Side-chain changes in a minibinder for MraZ

Our target is the bacterial transcriptional regulator MraZ: MVKNGVKWSKMDNPSTRSMDADSPSERFYAGEFRHSIDNKNRITIPSRWRRDRPEEFILLPEATHQFLLVMSPKEFAKMSSAAETNQNVSARDRRVFLRQLHSRAQHAGADRQGRLVLPEDLCRKLGLKGEVALVGGQGRFEIWNLQRWKRAHEEETPTYQHVAGVIGL

We start from this 82-residue minibinder: GKEELIKLMKEFFLEAMKADPKEAREIMREAMRILSDYFKKYPDVYKQMNKAYFIFIPVLYKDLSKETAEKIKNKVLEIVNQ

Every structure and binding effect I describe is predicted by computation rather than measured.

Trial 1. We begin with Met28Leu in the binder's helix 2 and Tyr53Phe in helix 3. Met28 has no lasting contact with MraZ, while Tyr53 rests against the target's His107. The pair underperforms in silico, so the starting sequence remains our working design. The variant cannot be placed reliably on the target. Losing the tyrosine hydroxyl may matter, but we cannot separate the two mutations.

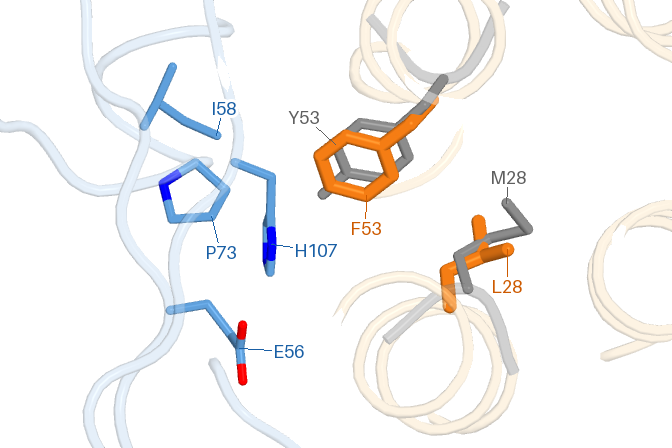
Met28Leu and Tyr53Phe near target Glu56 and His107, with old side chains gray, new ones orange and target residues blue. Throughout, dashed lines are the polar contacts of just the one model drawn; only those that persist from model to model count as bonds in the text.

Trial 2. Ile57Leu changes a helix 3 residue that touches the target's Phe76 and Ala77. Predicted affinity increases, and this becomes the working design. Leu57 keeps Phe76 but leaves Ala77, and the binder shifts, bringing its Phe12 and Glu30 against target Trp8. Leucine is similarly hydrophobic but branches farther from the backbone, which may let the helix settle more comfortably.

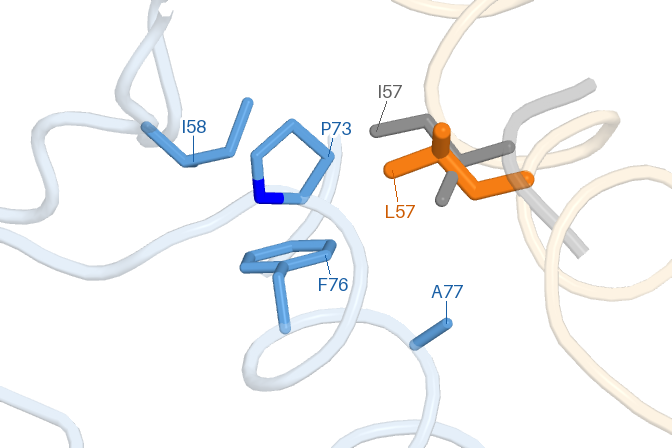
Ile57Leu among target Ile58, Pro73, Phe76 and Ala77.

Trial 3. Now take Phe12Ile in helix 1 with Ile27Tyr in helix 2, where both original residues lie against target Trp8. The modelled interaction gets weaker, and we keep neither. Both replacements still reach Trp8, but the binder moves, losing hydrogen bonds from its Asn50 to the target's Ala105 backbone and from its Lys62 to target Ser81. Those distant losses may explain the cost.

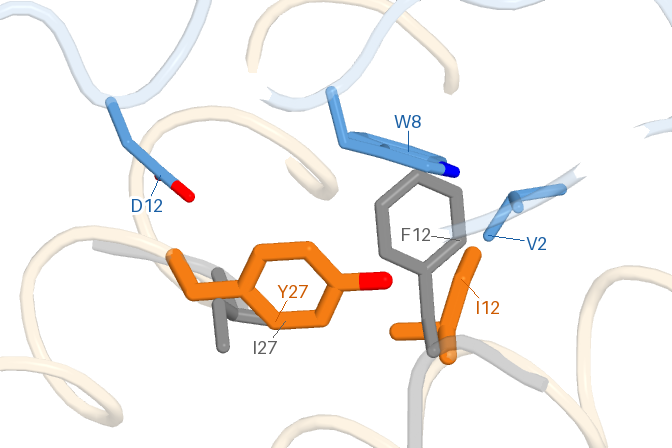
Phe12Ile and Ile27Tyr near target Trp8, with the old binder laid onto the new pose.

Trial 4. Here Phe39Arg in helix 2 accompanies Phe54Val in helix 3. Phe39 currently has no consistent partner, whereas Phe54 touches target Ile58, Phe76, His102, Ala105 and Gln106. This variant outperforms the working design in silico by a wide margin, and both mutations carry forward. Arg39 hydrogen-bonds to target Gln106 and meets Pro119, while Val54 retains Phe76, His102 and Ala105. As the binder repositions, its Asn50 bonds to the target's His107 backbone, its Leu57 reaches target Ile58, and its Lys62 trades target Ser81 for Lys78. Arginine's polar reach, valine's smaller bulk, or both could be responsible.

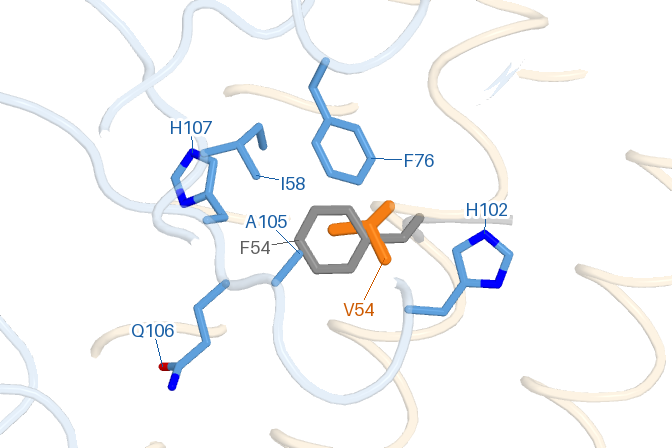
Phe54Val with target Ile58, Phe76, His102, Ala105 and Gln106.

Trial 5. Met32Tyr replaces the helix 2 methionine that leans on target His107. Predicted affinity decreases sharply, so Met32 stays. Tyrosine still touches His107, and helix 3 gains contacts, but binder Arg29 loses its hydrogen bond to the target's Pro54 backbone. A rigid ring probably fits here less well than a flexible chain.

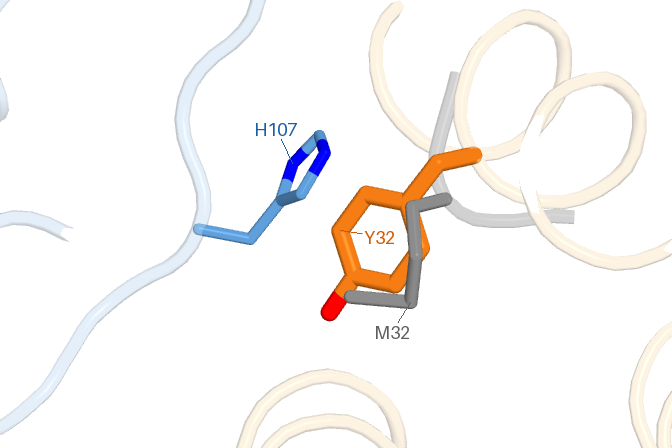
Met32Tyr beside target His107.

Trial 6. Ile34Phe alters a helix 2 residue with no regular target contact. The modelled interaction gets stronger, and Phe34 joins the working design. It has no regular contact either, but binder Arg29 now lies against target Arg53, and binder Arg33 meets target Glu56 and hydrogen-bonds to the Glu55 backbone. The benefit seems indirect, perhaps through an adjustment of helix 2.

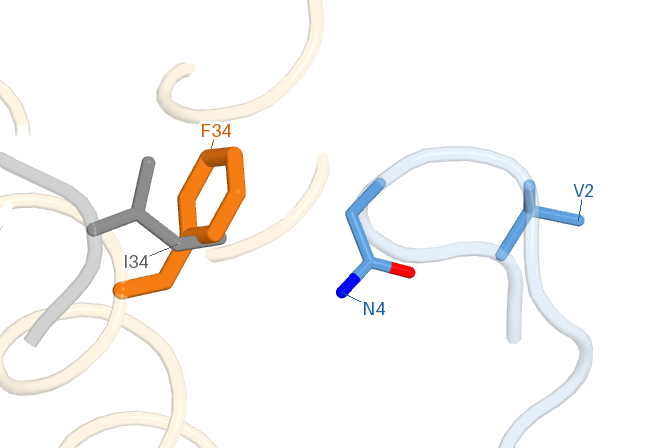
Ile34Phe with target Val2 and Asn4.

Trial 7. Consider Arg39Leu together with Tyr61Arg in helix 3. Arg39 engages target Gln106 and Pro119 and now forms a salt bridge with Asp121; Tyr61 covers target Pro73 and Lys74. In silico, the pair underperforms badly and is set aside. No dependable binding arrangement emerges. Leucine cannot make arginine's polar bonds, and arginine lacks tyrosine's aromatic face, so either change could be to blame.

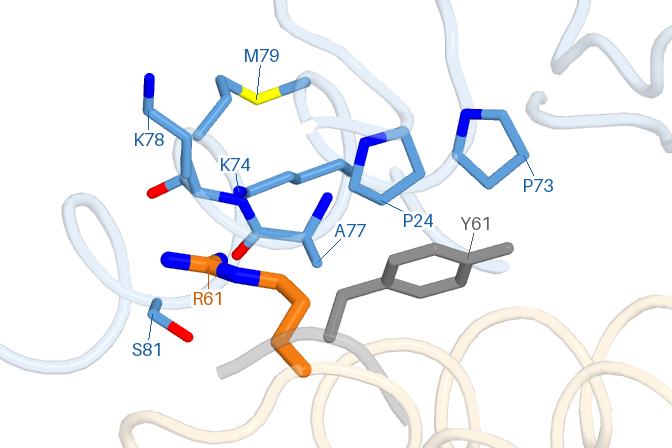
Tyr61Arg near target Pro73 and Lys74, with the variant laid onto the earlier design's pose.

Trial 8. Lys51Asn shortens a helix 3 residue that only grazes target His102. Predicted affinity is essentially unchanged, and we retain lysine. Asn51 hydrogen-bonds to the His102 backbone, while binder Glu26 comes close to the similarly charged target Asp22. The new bond and the repulsion might cancel.

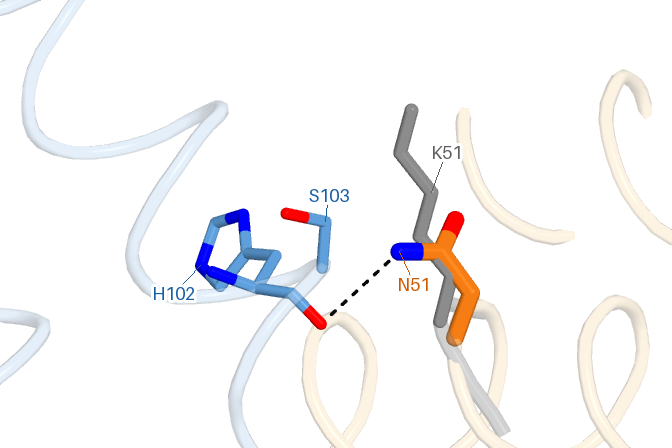
Lys51Asn beside target His102 and Ser103.

Trial 9. With Tyr53Ser, we return to the binder's ring against target His107. The modelled interaction gets much weaker, so tyrosine remains. Serine touches His107 and even hydrogen-bonds to it, but the binder shifts. Its Glu26 loses a salt bridge to target Arg53, and its Arg29 lets go of Arg53 and Pro54. The ring's bulk may help hold the orientation those contacts need.

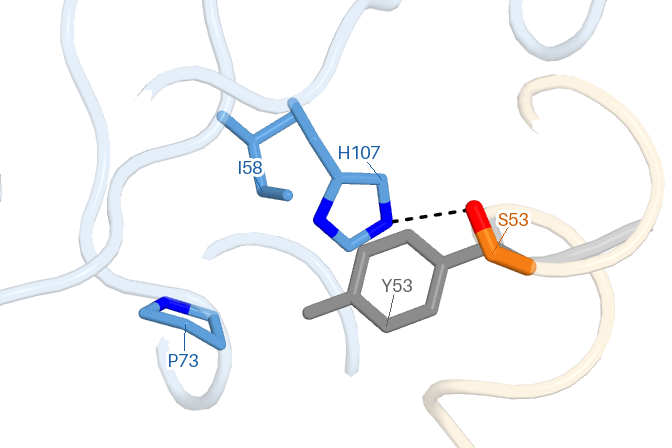
Tyr53Ser among target Ile58, Pro73 and His107.

Trial 10. Met32His again replaces the methionine lying against target His107. We see a large decrease in predicted affinity and leave the working design alone. The variant's placement is too uncertain to assign contacts. Since tyrosine also fares poorly, I infer that this spot prefers a pliable, nonpolar chain to a ring bearing polar atoms.

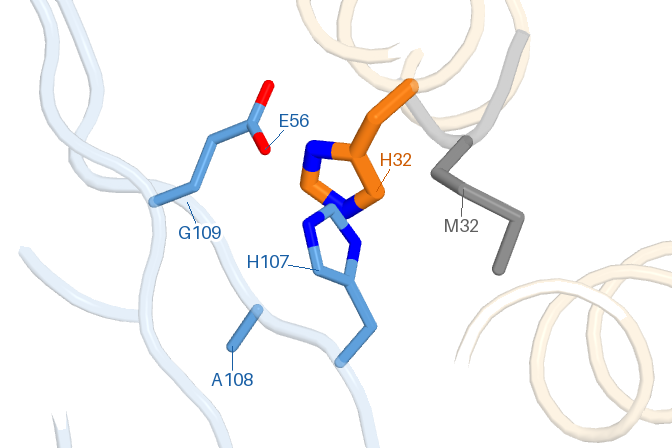
Met32His with target Glu56, His107, Ala108 and Gly109.

Trial 11. Val54Arg and Ile55Ser change neighbors in helix 3. Val54 nestles against target Phe76, His102 and Ala105, and Ile55 also touches His102. Together they greatly underperform in silico, and neither is kept. The model finds no convincing way to seat this binder. Crowding a long, charged residue into a largely nonpolar patch could be costly, as could removing isoleucine's hydrophobic surface.

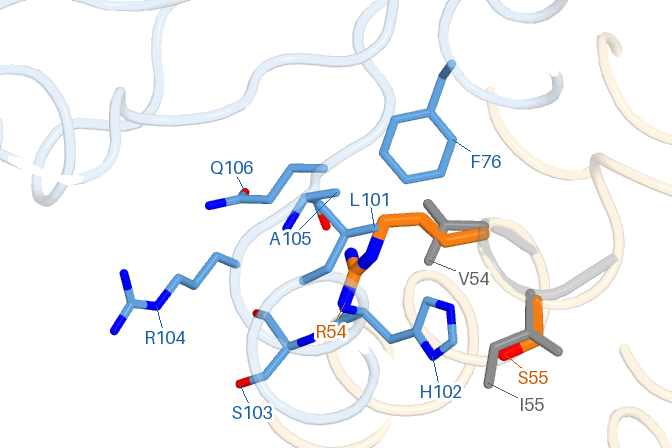
Val54Arg and Ile55Ser near target Phe76, His102 and Ala105, with the variant laid onto the earlier design's pose.

Trial 12. Leu8Phe enlarges a helix 1 residue that has no persistent partner on MraZ. The modelled interaction holds about level, and Leu8 stays. Phenylalanine finds no partner either, which probably explains the indifference.

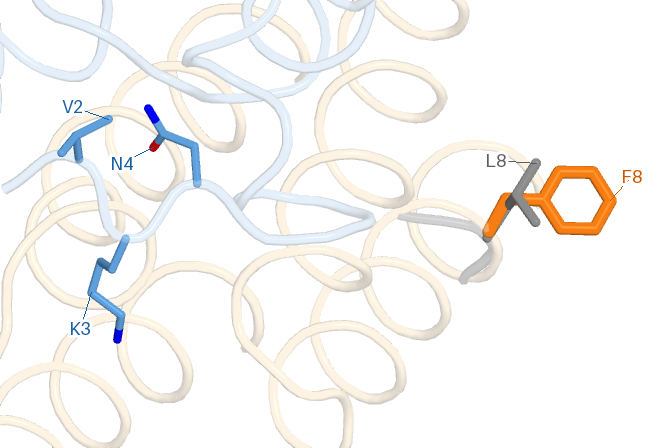
Leu8Phe with target Val2, Lys3 and Asn4.

Trial 13. Phe12Gln, also in helix 1, replaces a ring that once touched target Trp8 but no longer does so consistently. The variant performs about equally in silico, so we keep Phe12. Glutamine makes no stable target contact, suggesting that this position contributes little in the present orientation.

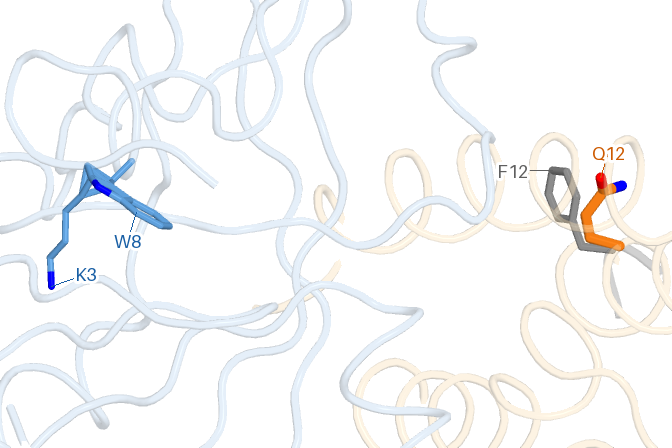
Phe12Gln with target Lys3 and Trp8.

Trial 14. Arg29Trp takes us to helix 2. Arg29 forms a salt bridge with target Glu56, hydrogen-bonds to the Pro54 backbone and lies against Arg53 despite their like charges. Predicted affinity decreases steeply, and arginine keeps its place. Tryptophan touches Pro54 and Glu56 without those polar bonds. Binder Glu26 also loses target Arg53, and binder Arg33 loses target Glu55 and Gly109. Apparently, aromatic bulk cannot replace this polar network.

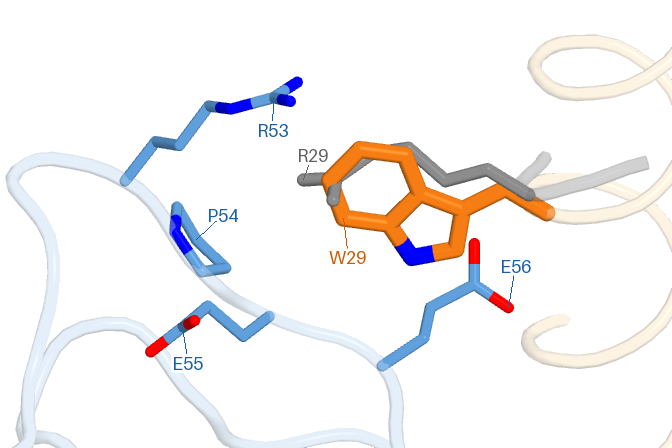
Arg29Trp beside target Arg53, Pro54, Glu55 and Glu56.

Trial 15. Glu11Val removes a helix 1 charge that has no sustained contact with MraZ. There is no appreciable change in predicted affinity, and Glu11 is retained. Valine likewise stays unengaged, so the interface presumably notices little.

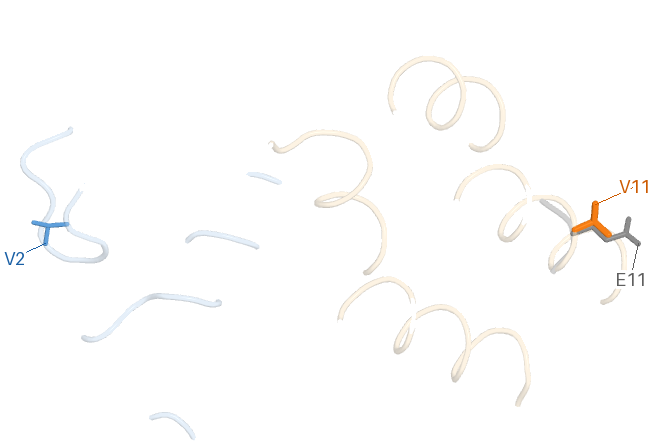
Glu11Val with target Val2.

The best design overall is the one from trial 6. It carries Ile34Phe, Phe39Arg, Phe54Val and Ile57Leu, and far outperforms the start in silico: GKEELIKLMKEFFLEAMKADPKEAREIMREAMRFLSDYRKKYPDVYKQMNKAYVIFLPVLYKDLSKETAEKIKNKVLEIVNQ

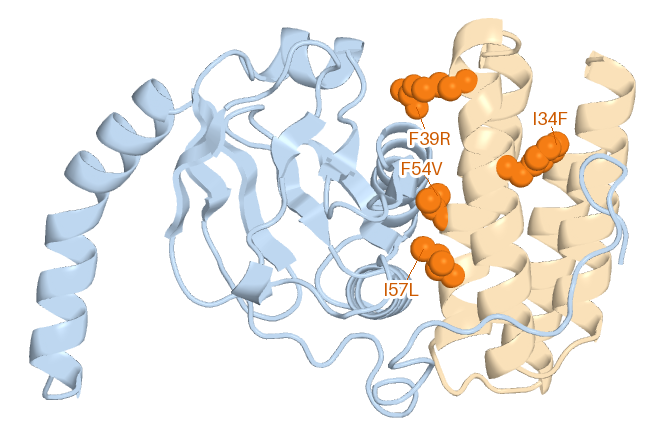
The whole final complex, with MraZ pale blue, the binder pale orange and side chains that differ from the start as orange spheres.

So what does MraZ want from a binder? Along helix 3, the predictions favor well-fitted hydrophobic and aromatic side chains: Leu57 against target Ile58 and Phe76, and Tyr53 against target His107. Compact Val54 and Ile55 by target His102, and Tyr61 over target Pro73 and Lys74, complete that surface, though their evidence comes only from paired mutations. Binder Asn50 adds hydrogen bonds to the target backbone.

Along helix 2, the predictions favor flexible Met32 against target His107, flanked by complementary charges. Binder Arg29 and Arg33 pair with target Glu56, binder Glu26 with target Arg53, and binder Arg39 with target Asp121. Phenylalanine at binder position 34 appears to help indirectly, while the single mutations in helix 1 make little difference.

The predictions argue against polar rings at binder position 32, a small residue at 53, aromatic bulk at 29 and, more tentatively, charged or polar residues at 54 and 55. Above all, they favor keeping both helices engaged, since a new hydrogen bond may count for little when contacts elsewhere are lost.